Student: The target is a HEPN domain-containing protein from Pseudomonadota: MEKYDSAAIRHFEDAQLLMAAGKIDNAGHLVGFAAECAIKHQILSLKPGQPNPHGHLPEFLIVARKHLGSRANYNGMFNILKADAFSGWHVNRRYYQTGNTTLTELDAWFDVAKRLFATAGLKVRQ

The starting nanobody is: DVQLVESGGGLVQAGGSLRVSCAASGRTYRTVSMGWFRQAPGKEREFVAAINVILGNTYYADSVKGRFTISRDSAKNTVYLQMNSLKPEDTAVYYCAADRLTTPEGMRRPDLYAYWGQGTQVTVSS

Predicted structure:
């Protein structure tokens, strides 16, 4: 059973553990899943009783923007997503060569994920 | 980015104790390492202690082992340096630094830290 708020927090905090251990590729990949879960949580909060939203970044951004619409402007999430959020992140990166992720990408992904968490009301320890 | 504010410096007699604090704010979710460095007049800035604020590992300069303890309060984003058995040669300006360094070798190098506080004076009189 999907619980996107719980999964988002777990993925973000586990990404921090991986970052702290120098595991940049998997830290970056998990933080993308944390963002995806935060977005899915917000969609379901705004539209209770709807089926779980499907898909992965980057294609999921299109689906997410449709679900959020102008209503999300009050919460800020739609504005984050209409920019080029999570540039370079793709679920297929799990197959990429070790060392593919840059620190610049990792920083950008953490920053966007933290902003998404704030708009979704999700809190992490750090 | 990350802002660091040191506090707790002062004048203390040899053999005494003092606790200095470093409060971090800003993008703390990307921070892995925090360190204490000190600089006496006419000398280069030297490593004192460091902590991995996510994993909890601690590291000390040989000159302070057994006398100084670095610790962290994650709820306050604050790192402490408890300094016991103080000696006149401990007199210096103590600086807090922060970065994403993950190795003990990196955490000892002041040139690898991007973020610094303004420092707090510790003076040990005989």
């Amino acid at each position: 059973m999907e619980k996107y708020d719980s999964a988002a927090i777990r993925h973000f905090e586990d990404a921090q553990l991986l970052m702290a251990a120098g595991k940049i590729d998997n830290a970056g990949h998990l933080v993308g899943f944390a963002a995806e879960c935060a977005i899915k949580h917000q969609i379901l909060s705004l539209k209770p009783g709807q089926p779980n939203p499907h898909g992965h970044l980057p294609e999921f951004l299109i689906v997410a923007r449709k679900h959020l619409g102008s209503r999300a402007n009050y919460n800020g999430m739609f504005n984050i997503l209409k920019a080029d959020a999570f540039s370079g992140w793709h679920v297929n990166r799990r197959y990429y060569q070790t060392g593919n992720t840059t620190l610049t990408e990792l920083d950008a992904w953490f920053d966007v994920a933290k902003r998404l968490f704030a708009t979704a009301g999700l809190k992490v320890r750090q | 980015d990350v802002q660091l504010v040191e506090s707790g410096g002062g004048l203390v007699q040899a053999g005494g104790s003092l606790r200095v604090s470093c409060a971090a704010s800003g993008r703390t979710y990307r921070t892995v390492s925090m360190g204490w460095f000190r600089q006496a007049p006419g000398k280069e800035r030297e490593f004192v202690a460091a902590i991995n604020v996510i994993l909890g590992n601690t590291y000390y300069a040989d000159s302070v082992k057994g006398r100084f303890t670095i610790s962290r309060d994650s709820a306050k984003n604050t790192v402490y340096l408890q300094m016991n058995s103080l000696k006149p040669e401990d007199t210096a300006v103590y600086y807090c630094a922060a970065d994403r360094l993950t190795t003990p070798e990196g955490m000892r190098r002041p040139d690898l830290y991007a973020y610094w506080g303004q420092g707090t004076q510790v003076t040990v009189s005989s």

Tutor: All structures and binding effects here are predictions, with nothing measured.

Student: The first step changes the binder's arginine 30 to leucine, in CDR1, numbering sequentially along each chain. What happens?

Tutor: Arg30 lies against the target's Asp107 and Phe110 and forms salt bridges with Asp107 and Asp111. The mutation is expected to help, and it enters the running best. Leu30 still touches Asp107 and Phe110 without those bridges, while the binder's Arg27 stops packing against Asp111. A compact hydrophobic side chain may suit Phe110 well enough to outweigh the losses.

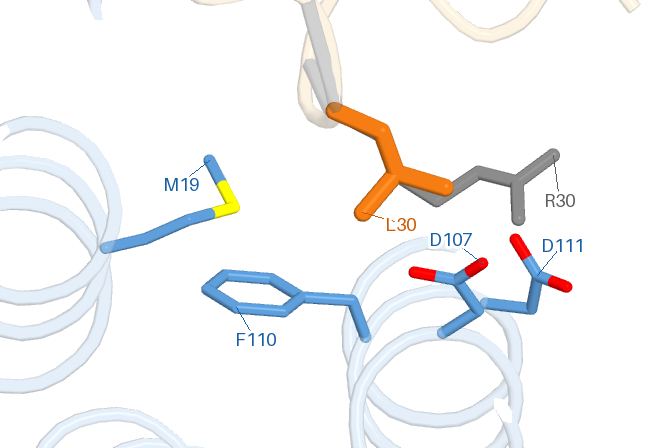
Arginine 30 (gray) to leucine (orange), with the target's Asp107, Phe110 and Asp111 in blue. Dashes in these pictures mark polar contacts in a single prediction; the discussion ignores those that don't recur across predictions.

Student: What about taking that leucine 30 to asparagine?

Tutor: Leu30 rests on the target's Asp107 and Phe110. Replacing it this way is expected to hurt badly, so leucine stays. No reliable binding pose emerges, perhaps because a polar amide is a poor partner for the aromatic ring.

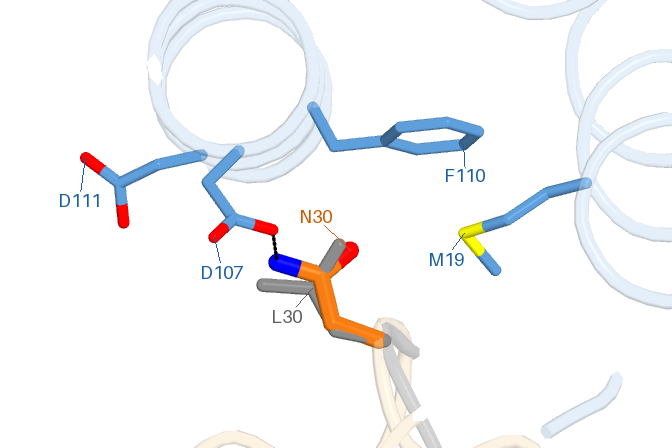
Leucine 30 to asparagine, beside the target's Asp107 and Phe110.

Student: And isoleucine 54 to alanine, in CDR2?

Tutor: Ile54 covers Gln16, Leu17 and Ala20 on a target helix. This step is expected to hurt greatly and is dropped. Ala54 reaches only Leu17, so a methyl group is probably too small for this surface.

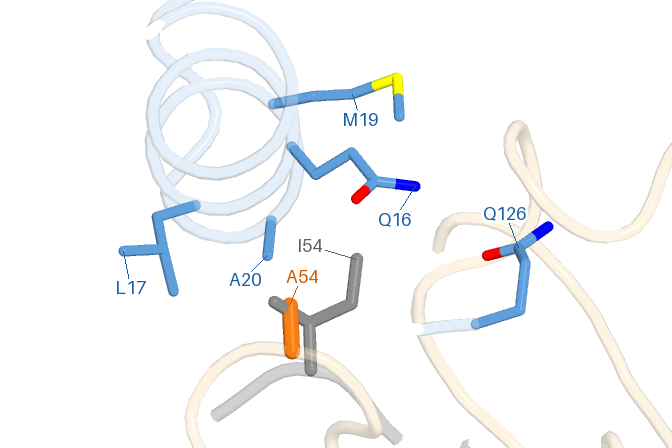
Isoleucine 54 to alanine, with the target's Gln16, Leu17 and Ala20.

Student: How do tyrosine 29 to tryptophan and aspartate 99 to glycine fare together?

Tutor: Tyr29, in CDR1, sits against the target's Phe12, Phe110, Asp111 and Lys114, with a hydrogen bond to Asp111 and a backbone one to Gln16. Asp99, in CDR3, has no lasting target contact. The pair is expected to help, and both join the running best. Trp29 keeps everything except the packing against Asp111, and the binder's Asn52 gains a hydrogen bond to the backbone of the target's Ala20. The larger ring may fill the aromatic patch better, or glycine may relax CDR3; neither can take the credit alone.

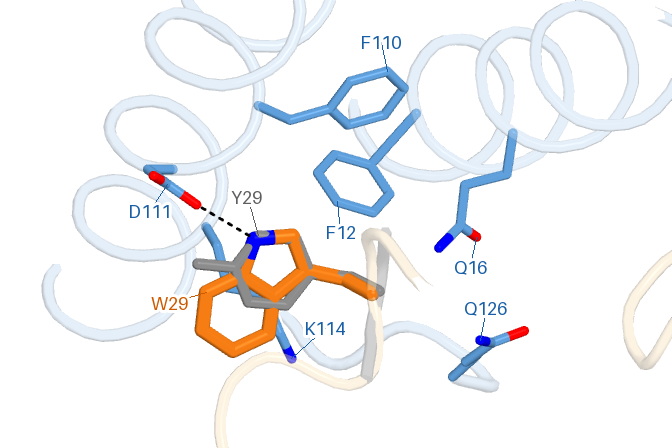
Tyrosine 29 to tryptophan, among the target's Phe12, Phe110, Asp111 and Lys114.

Student: What does threonine 31 to serine do?

Tutor: Thr31, in CDR1, makes a backbone hydrogen bond to the target's terminal Gln126. The mutation is expected to hurt severely, so threonine remains. Ser31 holds no stable contact. Serine has the same backbone, so the missing methyl group may matter for loop shape.

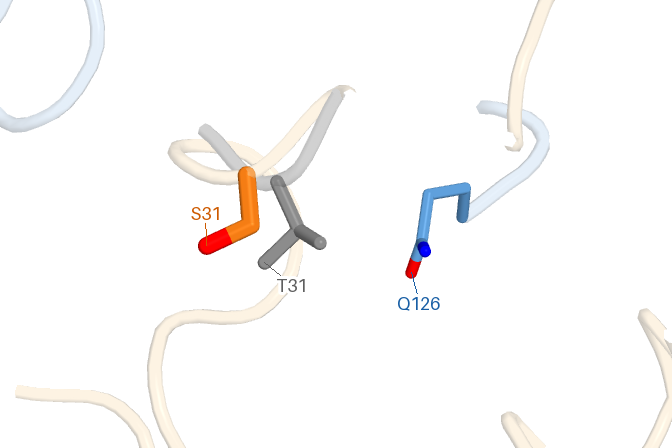
Threonine 31 to serine, near the target's Gln126.

Student: Next is tryptophan 29 to arginine.

Tutor: Trp29 nestles against the target's Phe12, Phe110 and Lys114. Arginine is expected to hurt a great deal and is not kept. The binder has no dependable placement, plausibly because a flexible positive side chain fits poorly among aromatic rings and a lysine.

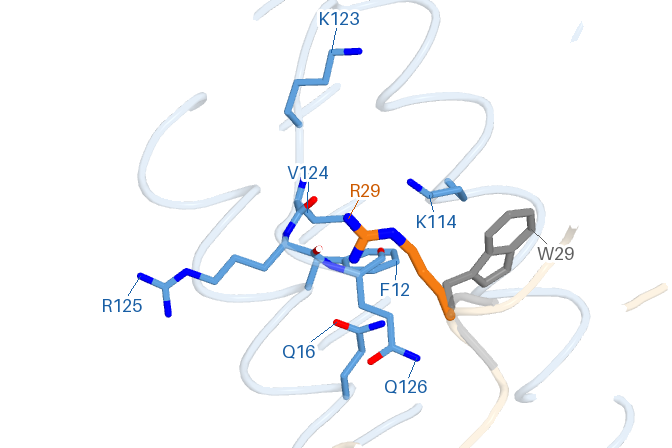
Tryptophan 29 to arginine, overlaid on the earlier design's pose, with the target's Phe12, Gln16 and Lys114.

Student: What of arginine 100 to isoleucine with threonine 102 to valine?

Tutor: In CDR3, Arg100 forms a salt bridge with the target's Asp107, and Thr102 touches its Ala20. Together the mutations are expected to hurt badly, and both are discarded. The pose becomes uncertain. Losing the charge pair could explain that, though this step cannot separate the two.

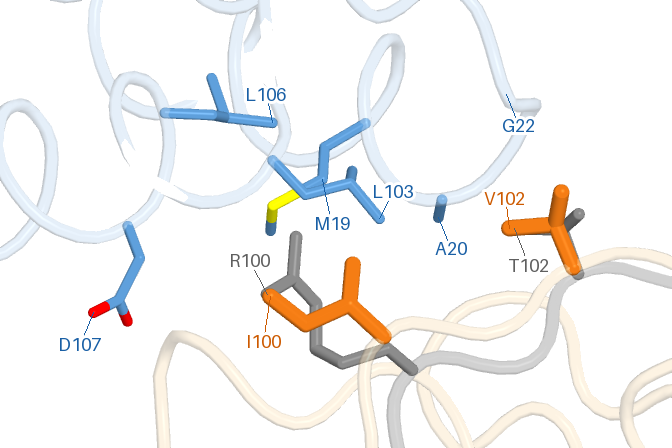
Arginine 100 to isoleucine and threonine 102 to valine, with the target's Ala20, Leu103 and Asp107.

Student: And valine 53 to glycine?

Tutor: Val53, in CDR2, only grazes the target's Gln126. Even so, the change is expected to hurt greatly, and valine stays. No convincing pose is found. So faint a contact does not explain this; glycine may loosen the loop.

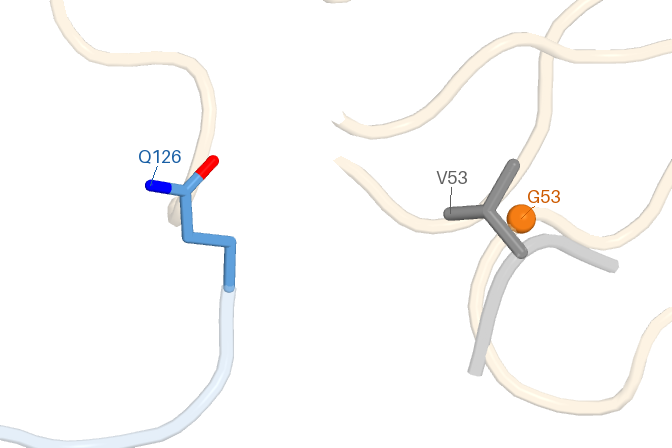
Valine 53 to glycine, near the target's Gln126.

Student: How about isoleucine 54 to phenylalanine?

Tutor: Ile54 lies over the target's Gln16, Leu17 and Ala20. Phenylalanine is expected to help, giving a new running best. Phe54 keeps Gln16 and Ala20 and trades Leu17 for Gln126. The binder's Leu30 now reaches the target's Met19, and framework Arg72 gains a hydrogen bond to Gln126 as Thr31 loses its own. The ring probably spans the helix and the target's tail, shifting the fit nearby.

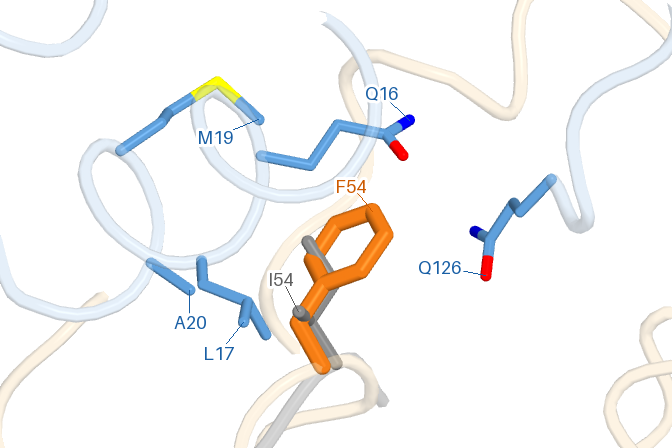
Isoleucine 54 to phenylalanine, with the target's Gln16, Leu17, Ala20 and Gln126.

Student: What follows from leucine 30 to phenylalanine?

Tutor: Leu30 now contacts the target's Met19, Asp107 and Phe110. This mutation is expected to hurt severely, so leucine is retained. Phe30 keeps Met19 and Asp107 but loses Phe110, suggesting that a rigid ring cannot settle where leucine does.

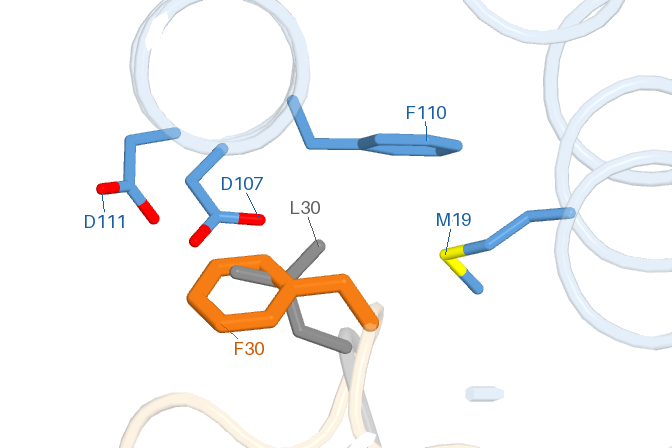
Leucine 30 to phenylalanine, beside the target's Met19, Asp107 and Phe110.

Student: And valine 53 to histidine?

Tutor: Val53 still just brushes the target's Gln126. Histidine is expected to hurt badly and is rejected. The pose is again unresolved. With both a smaller and a larger replacement faring poorly, valine may be supporting the shape of CDR2.

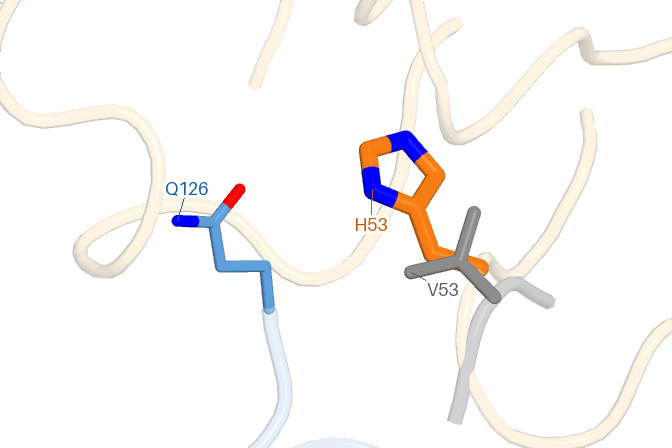
Valine 53 to histidine, near the target's Gln126.

Student: What happens with threonine 28 to glutamine?

Tutor: Thr28, in CDR1, has a backbone hydrogen bond to the target's Gln126. The step is expected to hurt, leaving the running best as it is. Gln28 keeps the bond, but the binder's Trp29 loses the target's Phe110, and Leu30 loses Met19. Threonine's branched side chain may help position those neighbours.

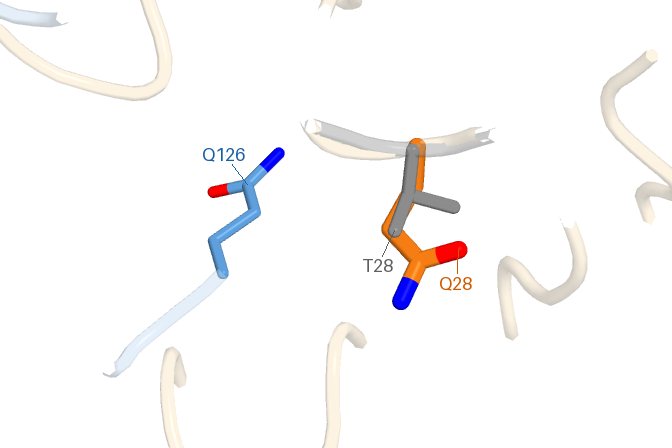
Threonine 28 to glutamine, near the target's Gln126.

Student: Then come tryptophan 29 to leucine and asparagine 52 to glutamate.

Tutor: Trp29 occupies the target patch around Phe12 and Phe110, while Asn52, in CDR2, bonds to the backbone of Ala20. The combination is expected to hurt greatly, and neither is kept. No trustworthy pose results. Leucine offers less surface and glutamate's side chain cannot donate a hydrogen bond, so either could be responsible.

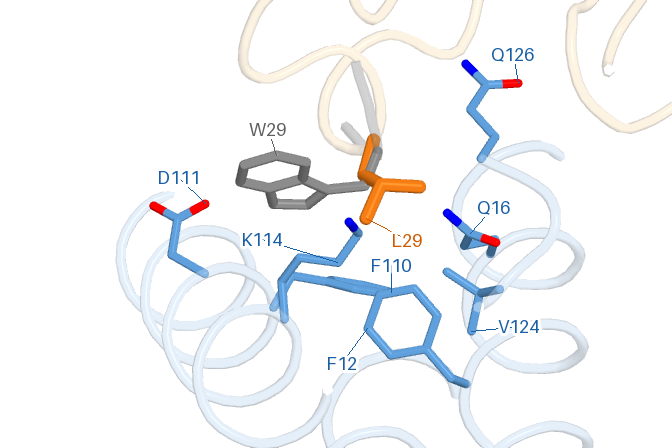
Tryptophan 29 to leucine, overlaid on the earlier design's pose, with the target's Phe12, Phe110 and Lys114.

Student: What about leucine 30 to isoleucine?

Tutor: Leu30 meets the target's Met19, Asp107 and Phe110. The swap is expected neither to help nor to hurt appreciably, so leucine stays. Ile30 touches the same residues, although the binder's Thr28 loses its bond to Gln126. A medium-sized aliphatic side chain seems to be what counts.

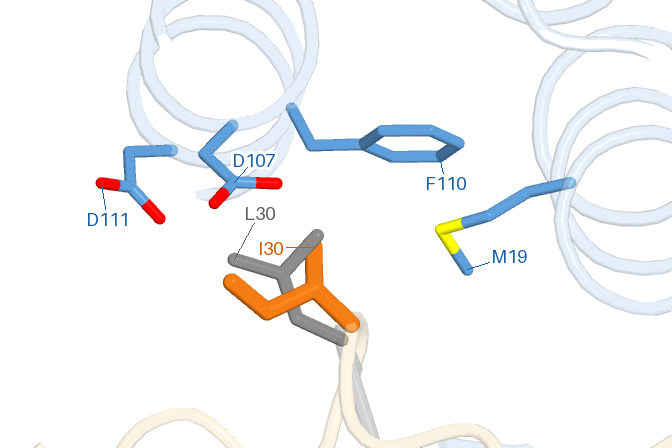
Leucine 30 to isoleucine, beside the target's Met19, Asp107 and Phe110.

Student: And leucine 30 to histidine with phenylalanine 54 to tryptophan?

Tutor: Leu30 has those same partners, and Phe54 rests on the target's Gln16, Ala20 and Gln126. This pair is expected to hurt severely and is dropped. The binder cannot be placed with confidence. Histidine may be too polar, or tryptophan too bulky.

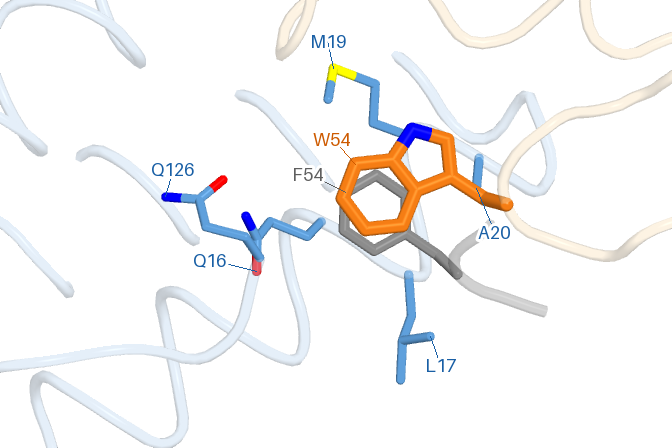
Phenylalanine 54 to tryptophan, with the target's Gln16, Ala20 and Gln126.

Student: How does arginine 27 to leucine turn out?

Tutor: Arg27, in CDR1, forms a salt bridge with the target's Asp111. Leucine here is expected to hurt badly, so arginine remains. No clear pose survives, probably because the acidic helix needs a positive partner at this spot.

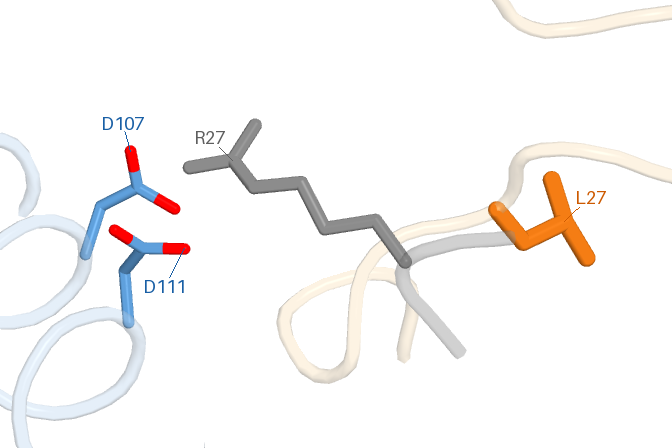
Arginine 27 to leucine, with the target's Asp107 and Asp111.

Student: What about arginine 100 to isoleucine alone?

Tutor: Arg100 pairs with the target's Asp107. By itself the mutation is expected to hurt greatly, and it is discarded. The pose is unreliable even with the binder's Thr102 intact, which points to the salt bridge as important.

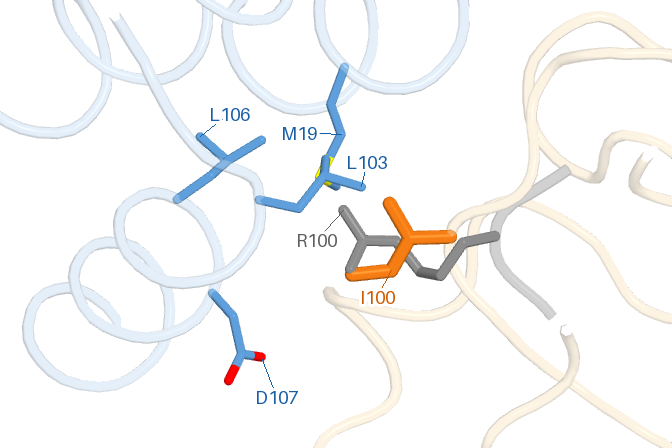
Arginine 100 to isoleucine, with the target's Leu103 and Asp107.

Student: And phenylalanine 54 to tryptophan with arginine 100 to histidine?

Tutor: Phe54 touches the target's Gln16, Ala20 and Gln126, and Arg100 bridges to Asp107. These mutations are expected to hurt a great deal, so the running best stands. There is no settled pose. Short, mostly neutral histidine probably cannot keep the bridge, but tryptophan is never tried alone here, so its share is unknown.

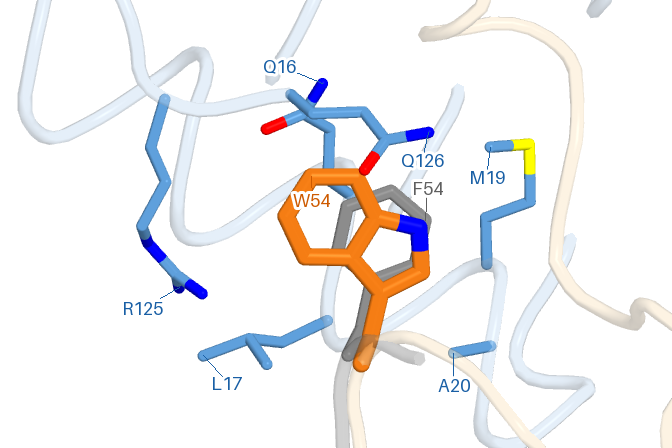
Phenylalanine 54 to tryptophan, with the target's Gln16, Ala20, Arg125 and Gln126.

Student: Which design is best overall?

Tutor: The one combining arginine 30 to leucine, tyrosine 29 to tryptophan, aspartate 99 to glycine and isoleucine 54 to phenylalanine. Together they are expected to help greatly over the start, and the interface is confidently predicted. Its sequence is: DVQLVESGGGLVQAGGSLRVSCAASGRTWLTVSMGWFRQAPGKEREFVAAINVFLGNTYYADSVKGRFTISRDSAKNTVYLQMNSLKPEDTAVYYCAAGRLTTPEGMRRPDLYAYWGQGTQVTVSS

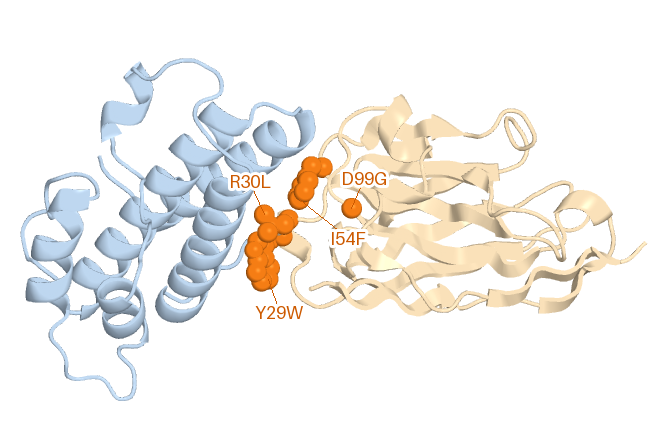
The final complex, with the target pale blue, the binder pale orange and the side chains that differ from the start as orange spheres.

Student: So what does this target want from a binder?

Tutor: The predictions favor hydrophobic packing flanked by positive charges. That means a large aromatic at binder position 29 against the target's Phe12 and Phe110, leucine or isoleucine at 30 against Met19 and Phe110, and phenylalanine at 54 across Gln16, Ala20 and Gln126. Arginines at 27 and 100 pair with the target's Asp111 and Asp107, while the binder's Val32, Asn52, Leu55 and Thr102 gather around Ala20.

They also favor keeping the binder's branched Thr28, Thr31 and Val53, probably for loop shape. They argue against arginine at 29, asparagine or phenylalanine at 30, alanine at 54, and trading either flanking arginine for a hydrophobic residue.